# Designing a minibinder for a clostridial helix-turn-helix regulator

The target was a helix-turn-helix transcriptional regulator from Clostridia, or possibly one domain of it.

Target sequence: MLRNVIYALTSRSFLEYAIANGGKAMEVIEYIKQTMKEEGVTQMELGRRTGLTRQSVFDVLTRANPNFNTVRRIFNALDRDIDIRKKDGGELDIDKNSLYAVFEREAPGFGKLKAILEAMGYEFQYVRK

Starting binder: DDDDDDDDDEEEIEKKFMELVQMLRDIPLTKDSFRLIKKMMRRLRKEFAASSRDSRSRRHRRRRRWFGLLLKVIGVVALNRHRRFERRQRRRS

A model of the two together, with the target as the first chain:
Amino acid sequence: MLRNVIYALTSRSFLEYAIANGGKAMEVIEYIKQTMKEEGVTQMELGRRTGLTRQSVFDVLTRANPNFNTVRRIFNALDRDIDIRKKDGGELDIDKNSLYAVFEREAPGFGKLKAILEAMGYEFQYVRK
Amino acid sequence: DDDDDDDDDEEEIEKKFMELVQMLRDIPLTKDSFRLIKKMMRRLRKEFAASSRDSRSRRHRRRRRWFGLLLKVIGVVALNRHRRFERRQRRRS
Repeated sequence: MLRNVIYALTSRSFLEYAIANGGKAMEVIEYIKQTMKEEGVTQMELGRRTGLTRQSVFDVLTRANPNFNTVRRIFNALDRDIDIRKKDGGELDIDKNSLYAVFEREAPGFGKLKAILEAMGYEFQYVRK
Repeated sequence: DDDDDDDDDEEEIEKKFMELVQMLRDIPLTKDSFRLIKKMMRRLRKEFAASSRDSRSRRHRRRRRWFGLLLKVIGVVALNRHRRFERRQRRRS
């Protein structure tokens, strides 16, 4: 049916965009794991820092689809943050705090939010605090 | 082939959202184009309210959350880019 054609075109465009830009960035889960290794932070210690249960920490690290707030909480516990930048490197044309307020209120899944931002010409950047 | 006639409505709504996202990327946010984008957002919100009035389906609830999030992000971006365009127009006349 025609829905499959529209989904295929949309999925292909998103996939092509993600490949072109995502191939130079670590997956968020791999970034978290590598940061924990570099800082000597165990899953138990991460749970203590974040207030997350043992199960929640395990779920995030084993491919659960965590919401943005959970990912950012883990980043902050590792002295990192999630910044928003334009993919073309240009000067940011929005107030980041307005976006973070929406994300905090809506508690969206991290992957879906990433896809929305990328469709609009933005990207997440993982930074030191 | 007894797919669904409601899938055609779904495809049309998704197409309109993707067009709105594309317009936001491509068009300078003048006063007129910002007004147009606000009208399109209001219309789409009404269409979703009508189509999701019956929340019997898990699919409809999931789509409502997804499109609700998308509209909120579009609104923030559109307002910010419009304000930036107005500042640039004021630079020198």

All structures and binding effects here were predicted from computer models of the interface, and none was measured.

## 1. W66F

When W66F was introduced into the starting binder, the predicted verdict for binding was improvement. On binder helix 3, tryptophan had rested against target K112 and I116. Phenylalanine kept both and also reached target L15, A18 and I19, while binder E11, M18 and F67 gained contacts nearby. The smaller, wholly nonpolar ring probably fitted better between these target helices. This variant became the reference, the design to build on and compare against.

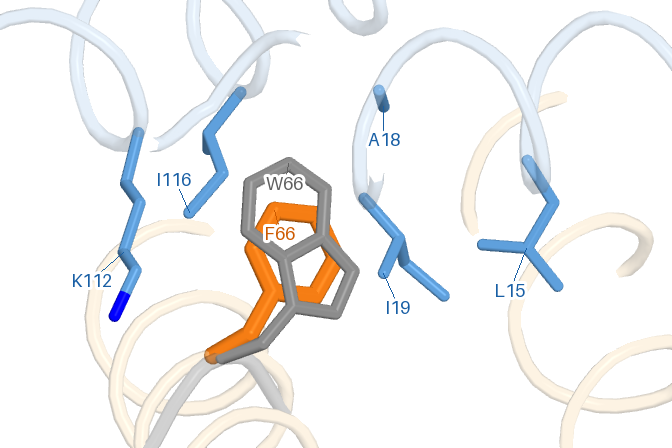
W66F, with the old binder overlaid on the new pose, showing the old side chain in gray, the new in orange, and target L15, A18, I19, K112 and I116 in blue. Dashes in these pictures mark polar contacts in a single prediction; only those that persist from model to model count as bonds in the text.

## 2. E19Y

For the E19Y variant, the predicted strength of binding persisted. Neither glutamate nor tyrosine at this helix 1 position made lasting contact with the target, so the ring apparently had nothing to offer. The reference stayed.

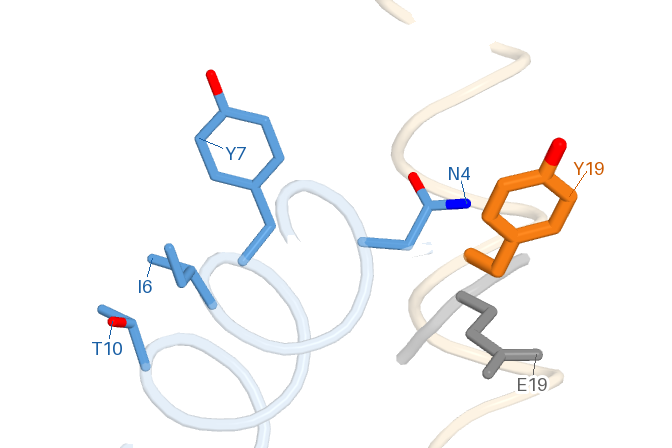
E19Y with target N4, I6, Y7 and T10.

## 3. V21I and R81Y

The V21I and R81Y variant, set against the reference, was a weaker predicted binder. Isoleucine on helix 1 met target M120, as valine had. On helix 3, tyrosine hydrogen-bonded to target D93 and Y122 but could not reproduce arginine's salt bridge to D93. The missing charge was a plausible cause, though the changes were not separated. Neither was kept.

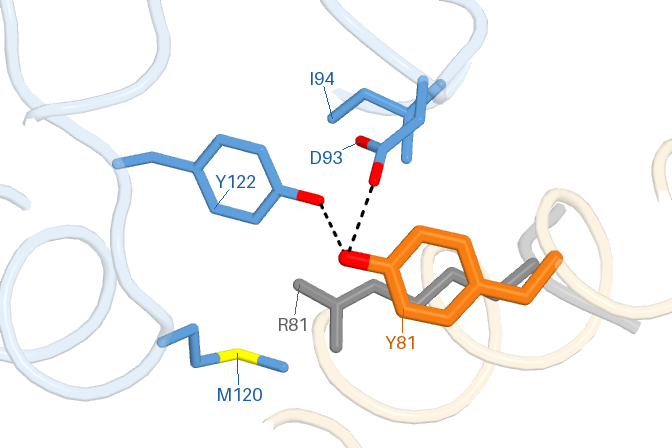
R81Y with target D93, I94, M120 and Y122.

## 4. E19V

With E19V, the computed verdict was essentially no change. Valine only grazed target I6, where glutamate had no regular partner, and so marginal a nonpolar contact seemed to add little. The reference stood.

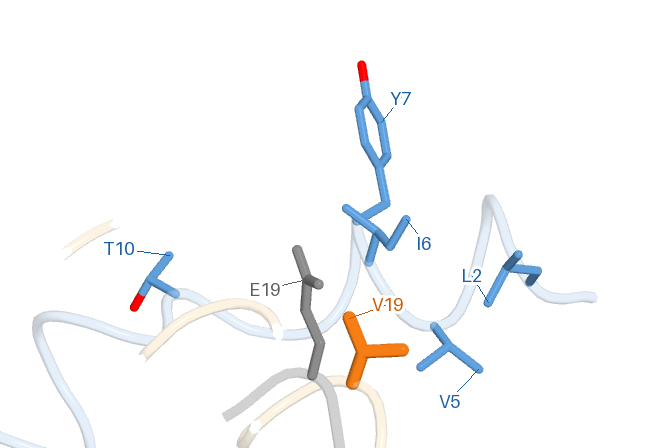
E19V with target L2, V5, I6, Y7 and T10.

## 5. V76F

For the V76F variant, the modelled strength of binding shrank sharply. Valine on helix 3 had nestled against target S98 and L99; phenylalanine met V102 instead. Binder R63 gained contact with target I19, but binder L69 lost target E106. The ring was probably too bulky for this spot, and it was dropped.

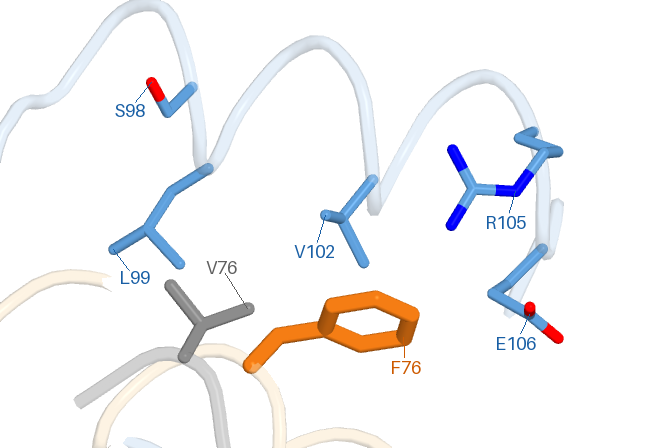
V76F with target S98, L99, V102, R105 and E106.

## 6. L24F, K72H and R81H

The variant with L24F, K72H and R81H was expected to bind far more weakly than the reference. Binder L24 had brushed target M120, while binder K72 and R81 had formed salt bridges with target E106 and D93. Histidine is shorter and mostly uncharged, so it would probably replace those bridges poorly. The variant could not be placed reliably on the target, and no single change could be blamed. All were discarded.

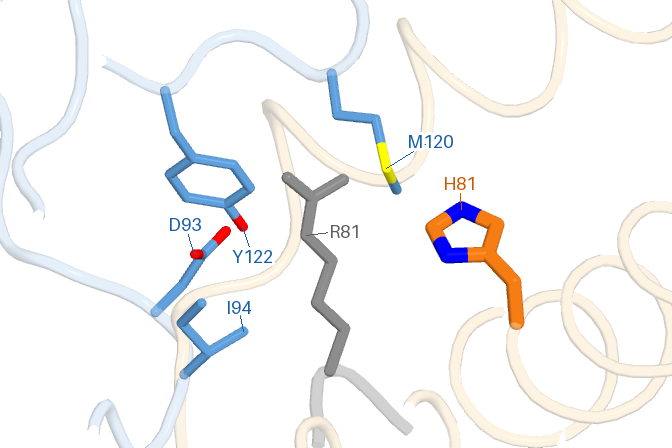
R81H, with the variant overlaid on the earlier design's pose, beside target D93, I94, M120 and Y122.

## 7. R62K and K72I

When R62K and K72I were introduced on helix 3, the predicted verdict was severe impairment. Again the binder's placement was uncertain. R62K preserved the charge of a residue that had only skimmed target K112, whereas K72I removed the partner of target E106. That made K72I the likelier culprit, though it was not tested alone. The reference remained.

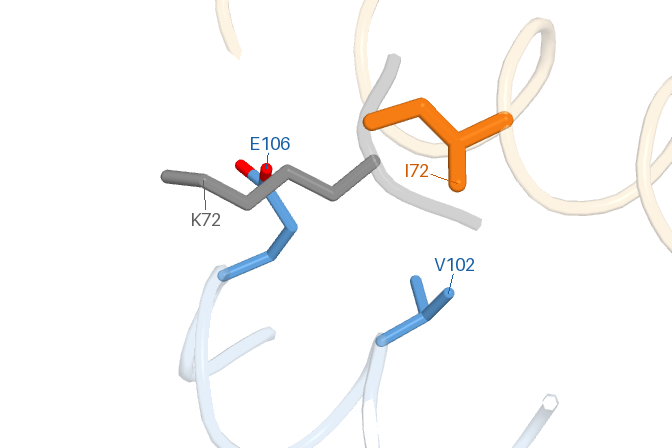
K72I with target V102 and E106.

## 8. E19K

For the E19K variant, the expected strength of binding held steady. Lysine, like glutamate, found no stable partner on the target, suggesting that even the sign of the charge mattered little here. The change was not adopted.

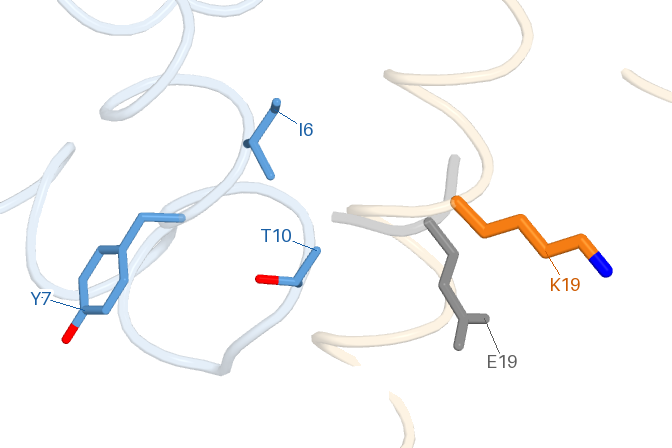
E19K with target I6, Y7 and T10.

## 9. R63L

The R63L variant, compared with the reference, was a much weaker predicted binder. Arginine on helix 3 had lightly touched target I19; leucine met L15, and the binder shifted. Binder F66 gained target F14, but helix 1 lost the links from its E11, M18 and R25 to target R12, L15 and A119, respectively. The shift may have cost more than the new nonpolar contacts returned. Arginine was retained.

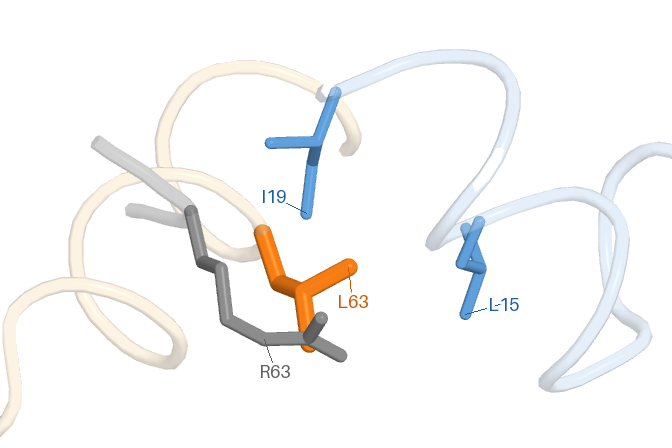
R63L with target L15 and I19.

## 10. M23T, N80G and R81K

With M23T, N80G and R81K together, the modelled verdict was no appreciable change. Binder position 23 stayed off the interface. Glycine gave up asparagine's contact with target I94 and its hydrogen bond to the D95 backbone. Lysine kept the bridge to target D93 but lost the bond to Y122, and binder R59 gained a bridge to target E16. Gains and losses may have cancelled, and the reference stayed.

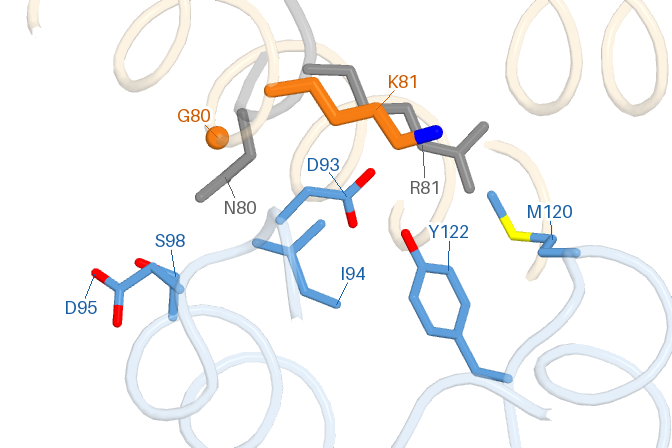
R81K and N80G with target D93, I94, D95, S98, M120 and Y122.

## 11. E19Y and R63L

For the E19Y and R63L variant, the predicted strength of binding fell. Tyrosine again found no partner. Leucine skimmed target I19 as arginine had, while binder F67 lost its contact there. The earlier single changes pointed to R63L as the cause, although these contacts did not explain why arginine was preferred. Neither change was kept.

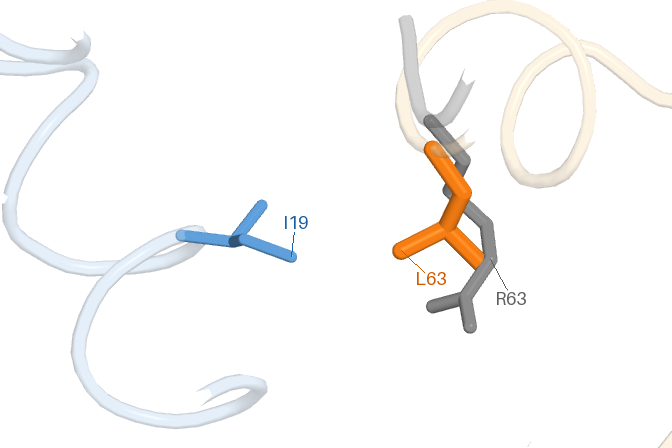
R63L with target I19.

## 12. E11L and R84K

The E11L and R84K variant was a roughly equivalent binder to the reference in the predictions. Leucine on helix 1 still lay against target R12, without glutamate's salt bridge, and lysine on helix 3 met target D93 as arginine had. Binder F67 lost target L15. The bridge to R12 seemed dispensable in this combination, but the reference stood.

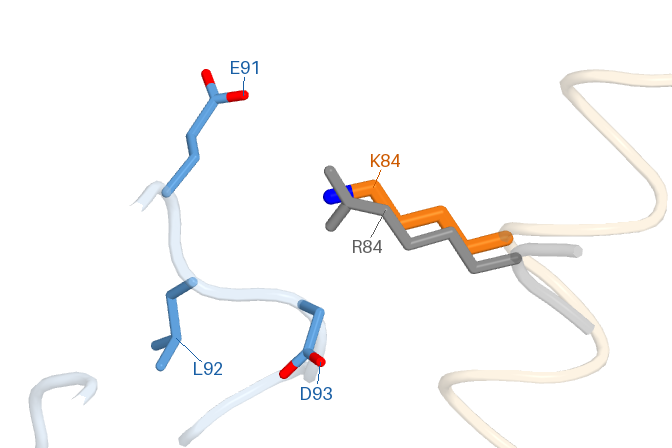
R84K with target E91, L92 and D93.

## 13. E14Q and R25S

When E14Q and R25S entered helix 1, the computed verdict was a large impairment. Glutamine preserved glutamate's contact with target L15. Serine lost arginine's hydrogen bond to the target A119 backbone and its contact with M120, presumably for lack of reach. Binder M18 moved from target L15 to T10, and binder F67 and V77 also lost contacts. R25S was the likelier cause, though not isolated. Both were dropped.

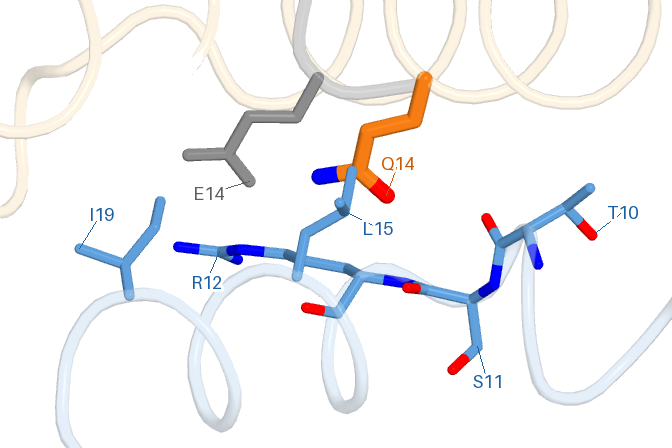
E14Q with target T10, S11, R12, L15 and I19.

## 14. D8A, L36E and R81K

For the variant with D8A, L36E and R81K, the predicted strength of binding grew. Binder positions 8 (helix 1) and 36 (helix 2) had no lasting target contact before or after. Lysine kept the bridge to target D93 without arginine's bond to Y122. Binder V76 gained target V102, while binder V73 and V77 lost target M120 and Y122, respectively. These contacts did not explain the gain. All three changes entered the new reference.

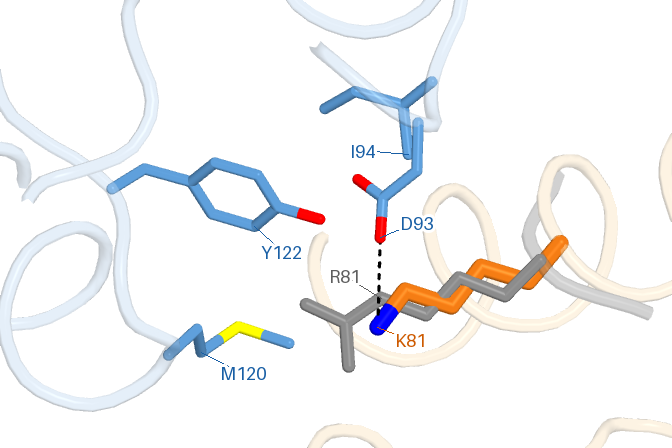
R81K with target D93, I94, M120 and Y122.

## 15. M18K and N80H

The M18K and N80H variant, set against this reference, was a weaker modelled binder. Methionine on helix 1 had lain against target S11 and L15; lysine met F14 instead, and binder E11 lost target R12. Histidine stayed beside target I94 but traded the D95 backbone hydrogen bond for one to S98. A charge may have suited the surface around target L15 poorly, though either change could have contributed. Neither was retained.

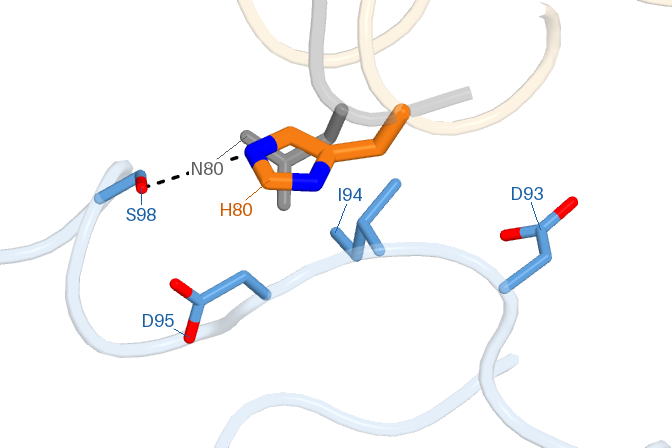
N80H with target D93, I94, D95 and S98.

## 16. V21I and V73I

With V21I and V73I introduced, the predicted verdict was improvement. Binder I21 met target M120 as valine had. On helix 3, I73 kept valine's contact with target I116 and also reached F103, while binder V76 lost target V102. The extra methyl group at 73 may have filled nonpolar space, but the credit belonged to the pair, and both were kept.

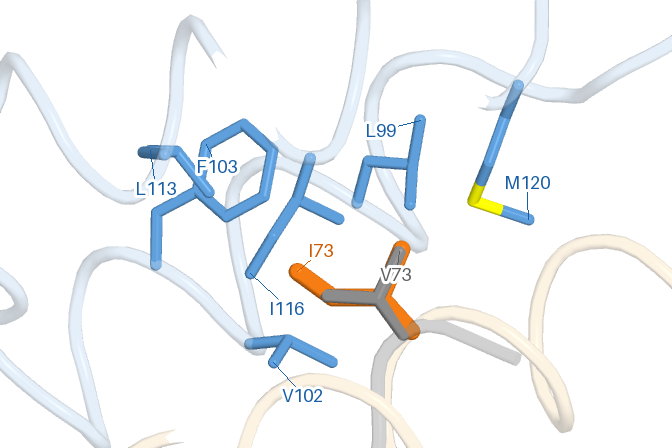
V73I with target L99, V102, F103, L113, I116 and M120.

## The final design and what the target favored

The best design carried D8A, V21I, L36E, W66F, V73I and R81K. It was predicted to bind far better than the start, with a confidently modelled interface.

Final binder: DDDDDDDADEEEIEKKFMELIQMLRDIPLTKDSFREIKKMMRRLRKEFAASSRDSRSRRHRRRRRFFGLLLKIIGVVALNKHRRFERRQRRRS

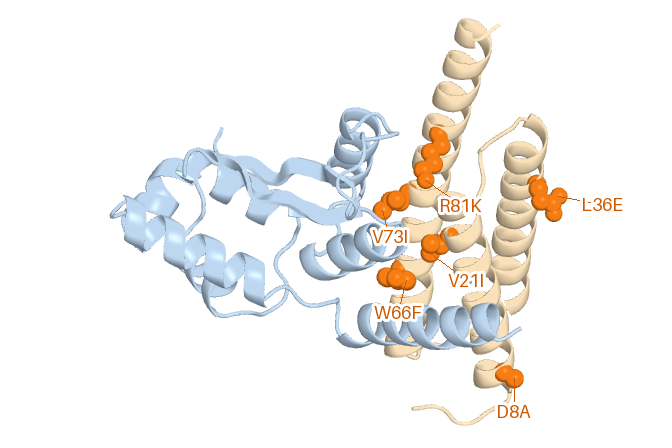
The final complex, with the target pale blue, the binder pale orange and the changed side chains as orange spheres.

The predictions favored a closely fitted nonpolar core on binder helix 3. Phenylalanine suited position 66, between target L15, A18, I19, K112 and I116. Aliphatic side chains at binder 69, 70, 73, 74 and 77 covered the surface around target F103, I116 and M120, while 76 did better with compact valine than with a ring. Binder helix 1 added I21 against target M120 and M18 against target Y7, S11 and L15.

Around this core, the predictions favored lysine at binder 72 for target E106, lysine or arginine at 81 for target D93, and arginine at 25 to reach the target A119 backbone, although all this evidence came from combined changes. Binder position 19 tolerated every replacement tried. The predictions argued against bulk at 76, leucine at 63 and, less certainly, lysine at 18 or loss of the positive side chains at 25, 72 and 81.